# Reshaping an antibody interface with a NUMOD-like domain protein

The starting design was an antibody Fv whose modelled position on its target was too uncertain to assign contacts. That target was a DNA endonuclease I-HmuI-like NUMOD-like domain-containing protein from unclassified Caudoviricetes, or possibly one domain of it.

Target sequence: MTLPVVGVSIATGERFTYPSIAAACREGGFQDDCVALCVKGLARHHAGFKWHEEGKEDQAPTPSPQVMAVAELRNAGHTNREIAAIMGVSYGQIRVYAARAVVAGLCKSRKKGERV

Starting design: VH: EVKLHQSGAELVNPGASVKISCKAPGYTFTNYYMEWVKQRPGHGLEWIGEIDPEKGNTNYNEKFKDKATFTADTSSNTAYMQLSSLTSDDSAVYYCAKEEFDYWGQGTTVTVSS VL: DIELTQSPSSMYASLGERVTITCKASQDIEMVLNWFQQKPGKSPKTLIYHATNLEDGVPSRFSGSGSGQDYSLIISSLEFEDMGIYYCLQLDEDTLTFGGGTKLELK

All structures and effects on binding were computed, not measured, and may be mistaken. Each step mutated the baseline, meaning the best design up to that point. Antibody residues are marked HC (heavy chain) or LC (light chain), and unmarked residues belong to the target. Numbering runs sequentially along each chain.

## The heavy-chain loops and the light-chain surface

The first step, HC T30G + HC D102E, improved predicted binding and became the baseline. The antibody now had a defined pose, with HC Glu102 in CDR-H3 resting against Arg110 and the backbone of HC Gly30 in CDR-H1 hydrogen bonding to Arg81. Glutamate reaches one carbon farther than aspartate, and glycine frees the backbone. Either could have helped, since they arrived together.

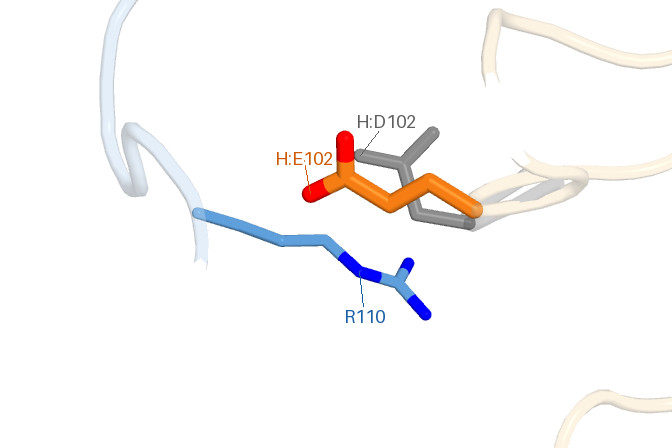
HC D102E beside Arg110, with the old binder laid onto the new pose, the old side chain gray, the new one orange and the target residue blue. Throughout, dashed lines are the polar contacts of just the one model drawn; only those that persist from model to model count as bonds in the text.

With LC E30T + LC Y49F + LC L96Y, computed binding went down sharply. In the baseline, LC Glu30 formed a salt bridge with Arg100, framework residue LC Tyr49 hydrogen bonded to Ser109, and LC Leu96 lay against Arg95. The mutations removed a charge, removed a hydroxyl and added bulk, respectively. The variant could not be placed reliably, leaving the cause unresolved.

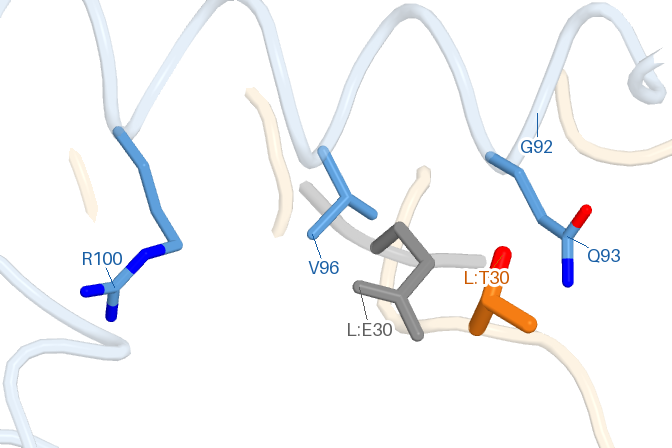
LC E30T with Gly92, Gln93, Val96 and Arg100.

HC N31R alone gave a better predicted binder and was kept. HC Asn31 had hydrogen bonded to Glu114 and, through its backbone, to Thr79. Arginine preserved the backbone bond, packed against Thr79, hydrogen bonded to the Gly77 backbone and formed salt bridges with Glu82 and Glu114. A long, positive side chain apparently suited this acidic patch well enough to outweigh the like charge of nearby Lys111 and the loss of the bridge from LC Glu30 to Arg100.

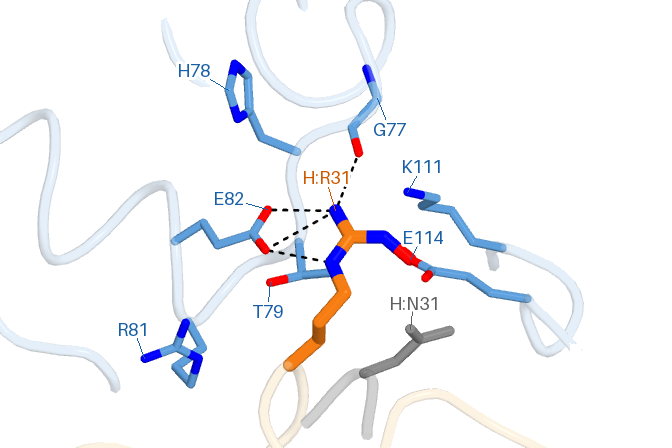
HC N31R among Gly77, Thr79, Glu82, Lys111 and Glu114.

HC R31N + HC Y33F + LC E30G greatly reduced predicted binding, and no dependable pose remained. The step removed the arginine that bridged Glu82 and Glu114 and took the hydroxyl from HC Tyr33, which had lain against Arg81 and Tyr91. It also deleted the LC Glu30 side chain, then touching Arg44 and Arg100 and paired with Lys50. Undoing the previous gain probably explained part of the loss.

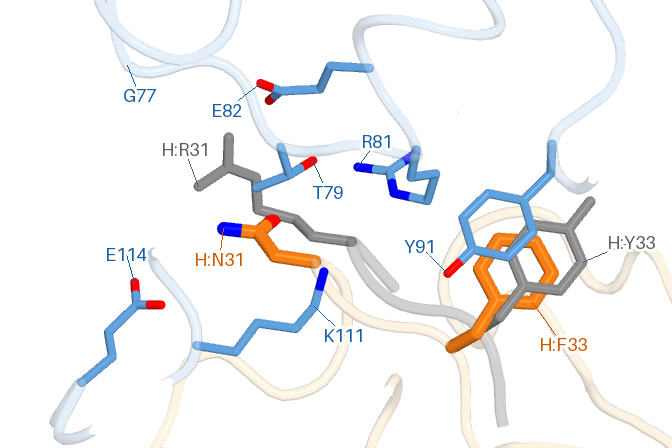
HC R31N + HC Y33F with Thr79, Arg81, Glu82, Tyr91 and Glu114.

## CDR-L3 and its surroundings

The modelled interface improved with HC G30T + LC Y49T + LC D92N, and all three were carried forward. The restored HC Thr30 kept the backbone bond to Arg81. LC Thr49 only grazed Ser109 and Arg110, where tyrosine had packed, and LC Asn92 gave up the aspartate's salt bridges to Arg44 and Arg100. Meanwhile, LC Glu30 regained its bridge to Arg100, LC His50 settled against Ser109, and LC Glu55 against Arg110. The benefit may have come from these neighbours fitting better, as the mutated light-chain residues themselves lost contact.

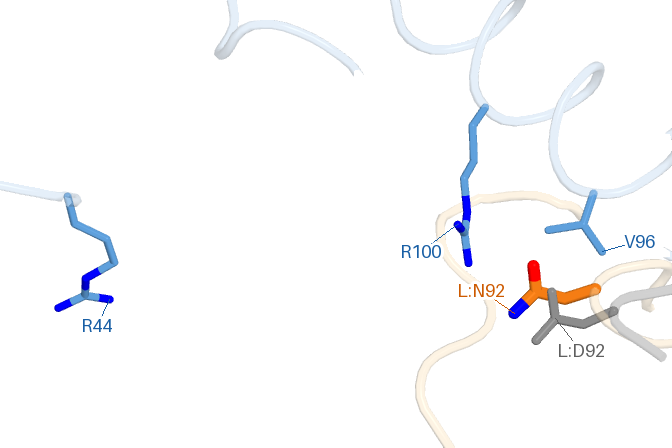
LC D92N near Arg44, Val96 and Arg100.

HC G26F + LC E93F + LC L96I made a poorer predicted binder. HC Gly26 had brushed Glu114, whereas phenylalanine found no lasting partner. LC Phe93 retained the backbone bond to Arg95, and LC Ile96 still packed there. HC Glu99 gained a bond to the Asn80 backbone, but LC Leu91 lost its packing with Arg95, as did LC Glu55 with Arg110. The new rings seemed to add bulk without useful contact.

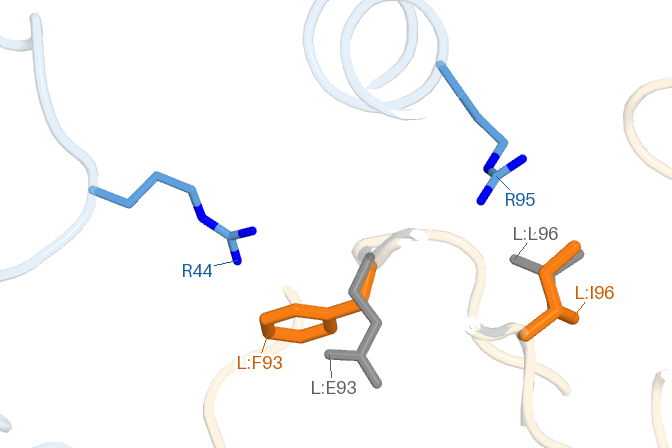
LC E93F + LC L96I near Arg44 and Arg95, with the old binder laid onto the new pose.

## CDR-H1 around Thr79 and Arg81

After HC R31N + HC Y32N + HC Y33F, the modelled interface deteriorated severely. HC Asn31 kept the backbone bond to Thr79 but could not replace the salt bridges, and HC Asn32 scarcely reached Thr79, against which tyrosine had rested. HC Phe33 still packed against Arg81 and Tyr91. In CDR-H3, HC Glu99 traded its hydrogen bond to Tyr91 for contacts with Asn80 and Arg81, while HC Glu100 lost its bond to Asn80.

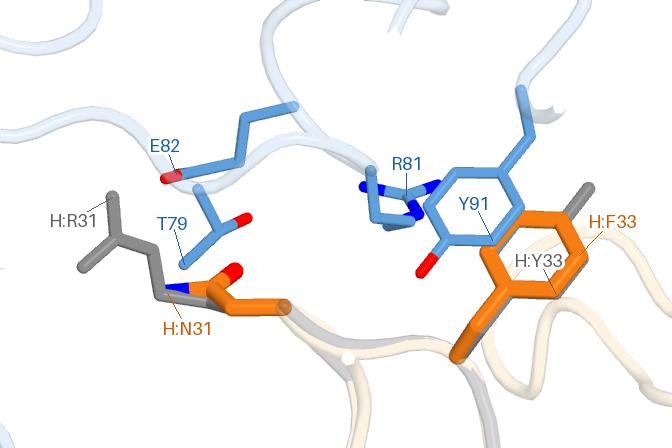
HC R31N + HC Y33F near Thr79, Arg81, Glu82 and Tyr91, with the old binder laid onto the new pose.

HC T30D + HC R31N + HC Y33F sent computed binding far down. HC Asp30 and HC Phe33 made the same contacts as their predecessors, but HC Asn31 held only the backbone bond to Thr79. New links from HC Glu100 to Arg74 and LC Asn92 to Arg100 came with lost light-chain packing at Arg95 and Arg110. The missing arginine was again the likeliest cause, although this step did not isolate it.

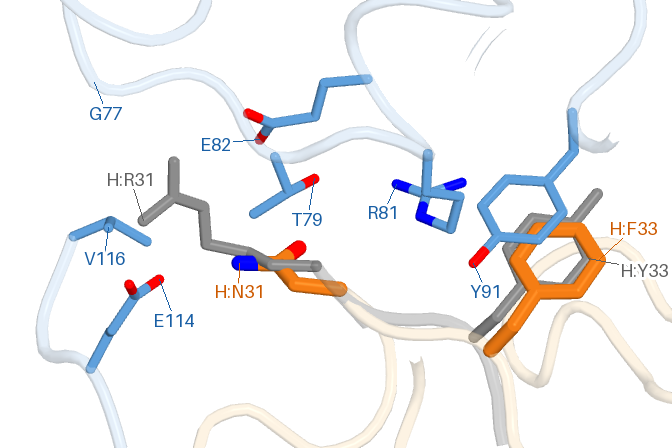
HC R31N + HC Y33F with Gly77, Thr79, Arg81, Glu82, Tyr91 and Glu114.

HC T30N left predicted binding essentially unchanged, so threonine stayed. The bond to Arg81 persisted, as it had with glycine and aspartate, presumably because it used the antibody's backbone. HC Arg31 added its own backbone bond to Arg81, while HC Glu99 lost its bond to Tyr91 and LC Glu55 its packing against Arg110.

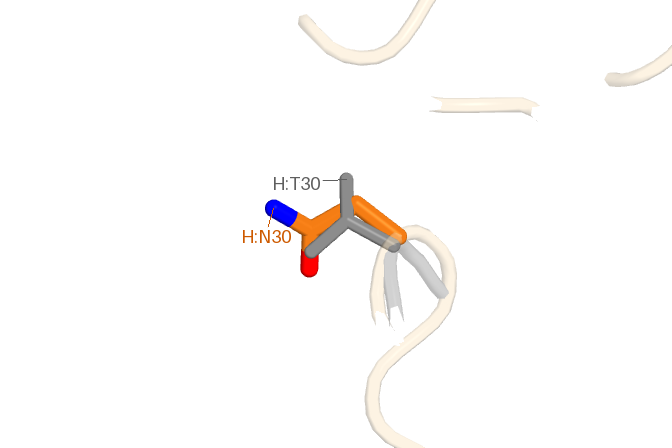
HC T30N, with the old binder laid onto the new pose and no target residue close enough to draw.

HC R31K + HC D52E + LC L91M produced a much poorer predicted binder. HC Glu52 in CDR-H2 maintained the salt bridge to Arg81, and LC Met91 packed against Arg95 as leucine had. HC Lys31, however, lost the bonds to Gly77, Glu82 and Glu114 while remaining near Lys111. This suggested that positive charge alone could not replace arginine's broad, hydrogen-bonding guanidinium group, though the other mutations may have contributed.

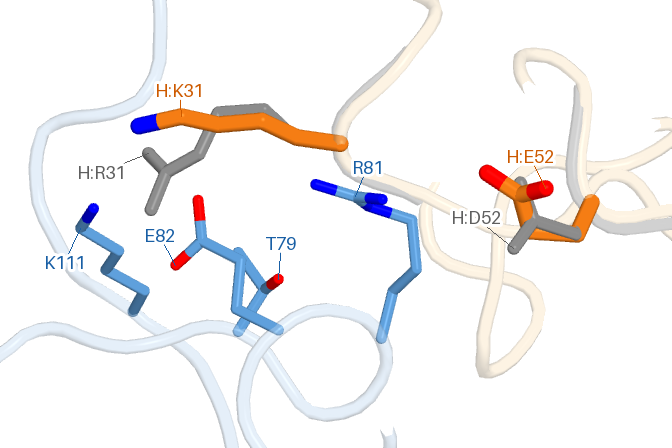
HC R31K + HC D52E near Thr79, Arg81, Glu82 and Lys111, with the old binder laid onto the new pose.

## Around Arg95 and the target's tail

With LC L96D, predicted binding was strongly reduced. Leucine's packing against Arg95 became a salt bridge, but LC Asp94 lost its backbone bond to Arg95 and HC Glu99 its bond to Tyr91. A charged group must shed water to enter an interface, and this one joined an already acidic CDR-L3. Those costs may have exceeded the value of the new ion pair.

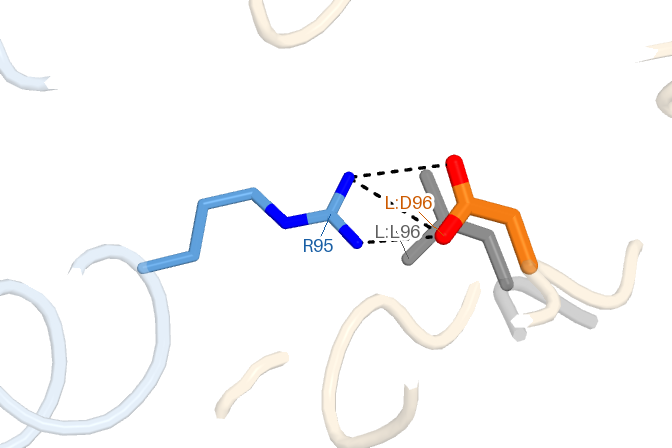
LC L96D beside Arg95.

Computed binding went up with HC T28Y + HC E50Q + LC M31Q, which became the baseline. HC Tyr28 replaced threonine's hydrogen bond to Glu114 with packing against Glu114 and Val116, and HC Gly26 gained a backbone-to-backbone bond with Val116. HC Gln50 stayed against Tyr91 but gave up the salt bridge to Arg95, while LC Gln31 touched Val103 as methionine had.

Elsewhere, LC Thr49 bonded to Ser109, and Arg95 gained packing from HC Glu100 while losing contacts with LC Asp94 and LC Leu96. A closer fit to the target's tail was a plausible explanation, but none of these mutations was tested alone.

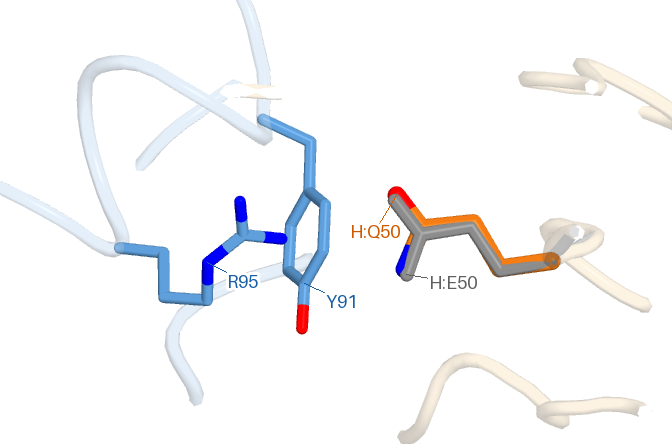
HC E50Q near Tyr91 and Arg95, with the old binder laid onto the new pose.

## The loops facing Arg81, Arg100 and Ser109

HC E54Y + LC N53I made no appreciable difference to predicted binding and was not kept. HC Tyr54 still lay against Arg81, without glutamate's salt bridge. In CDR-L2, LC Ile53 packed against Ser109, which asparagine had only skimmed. Either both changes mattered little or their effects cancelled.

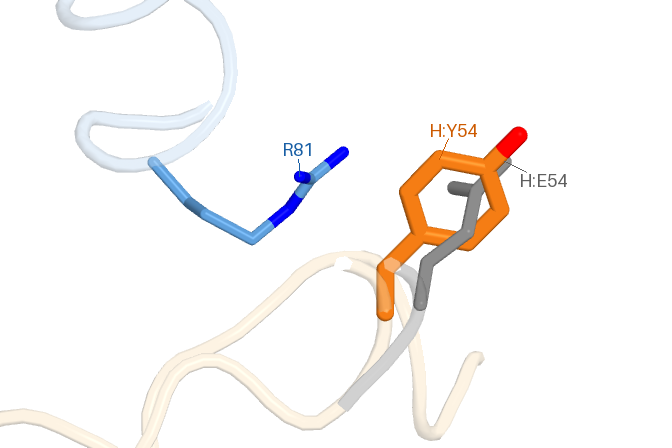
HC E54Y beside Arg81.

The modelled interface deteriorated greatly with HC R31N + HC E102D + LC E30Y. HC Asn31 made only glancing contact with Thr79 and Arg81 in place of the arginine's network, and the shorter HC Asp102 no longer held Arg110. LC Tyr30 rested against Arg100 but lacked the salt bridges to it and Arg44. Hydrogen bonds to Ser109, Arg110 and Val116 also vanished elsewhere, so the damage was probably shared.

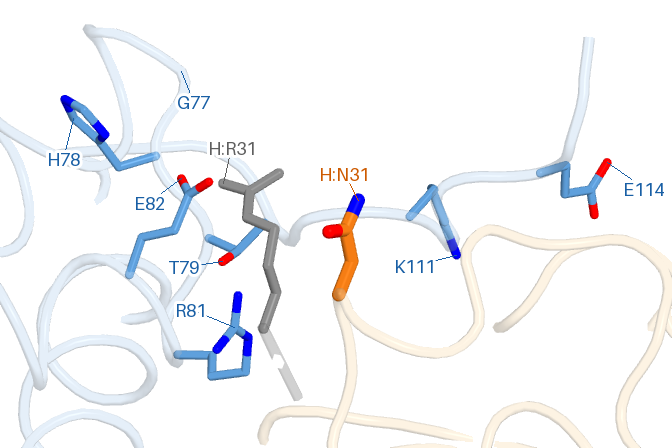
HC R31N among Gly77, Thr79, Arg81, Glu82 and Glu114.

HC D52W + LC V32D was a far poorer predicted binder, with no trustworthy pose. HC Asp52 had formed a salt bridge with Arg81, and LC Val32 had packed against Ala99. A bulky ring replacing a small acid, or a charge facing a nonpolar methyl group, could each have been disruptive.

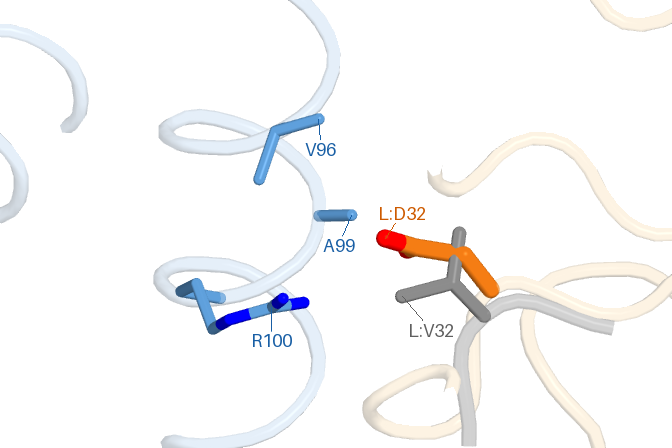
LC V32D near Val96, Ala99 and Arg100, with the variant laid onto the earlier design's pose.

With LC N53I alone, computed binding stayed about level and the baseline stood. Asparagine had brushed Val102 and Ser109, whereas isoleucine brushed only Val102, and LC Glu55 regained packing against Arg110. This implied that HC E54Y, its earlier companion, had also been roughly neutral.

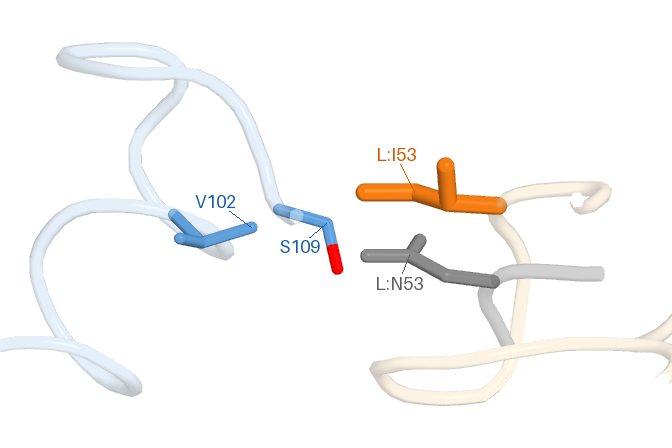
LC N53I near Val102 and Ser109.

## The whole interface

The best design carried HC T28Y + HC N31R + HC E50Q + HC D102E + LC M31Q + LC Y49T + LC D92N. It was a far better predicted binder than the start, with a confidently modelled interface.

Final design: VH: EVKLHQSGAELVNPGASVKISCKAPGYYFTRYYMEWVKQRPGHGLEWIGQIDPEKGNTNYNEKFKDKATFTADTSSNTAYMQLSSLTSDDSAVYYCAKEEFEYWGQGTTVTVSS VL: DIELTQSPSSMYASLGERVTITCKASQDIEQVLNWFQQKPGKSPKTLITHATNLEDGVPSRFSGSGSGQDYSLIISSLEFEDMGIYYCLQLNEDTLTFGGGTKLELK

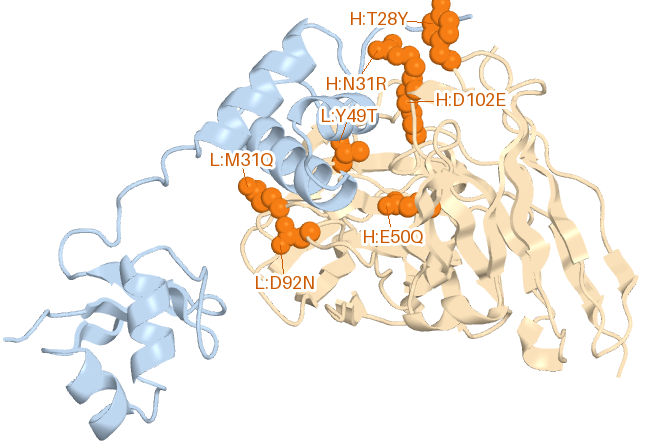
The final complex, with the target pale blue, the antibody pale orange and side chains that differ from the start as orange spheres.

The predictions most clearly favored HC Arg31, reaching Gly77, Glu82 and Glu114. Around it, the aromatic HC Tyr28, HC Tyr32 and HC Tyr33 covered the target's tail, Thr79, Arg81 and Tyr91. The favored design met the target's basic residues with acids: HC Asp52 at Arg81, HC Glu102 and LC Glu55 at Arg110, and LC Glu30 at Arg44 and Arg100. HC Glu99 and HC Glu100 supplied hydrogen bonds, while the nonpolar LC Val32 and LC Leu91 lay against Ala99 and Arg95. HC position 30, HC position 54 and LC position 53 tolerated some change.

More salt bridges did not guarantee better predicted binding: neutral HC Gln50 and LC Asn92 appeared in improved designs, and leucine was strongly preferred to aspartate at LC position 96. The predictions argued against that acid and against replacing HC Arg31. More tentatively, because the mutations came in groups, they disfavored removing the charge of LC Glu30, putting a bulky ring at HC position 52 or placing an acid at LC position 32.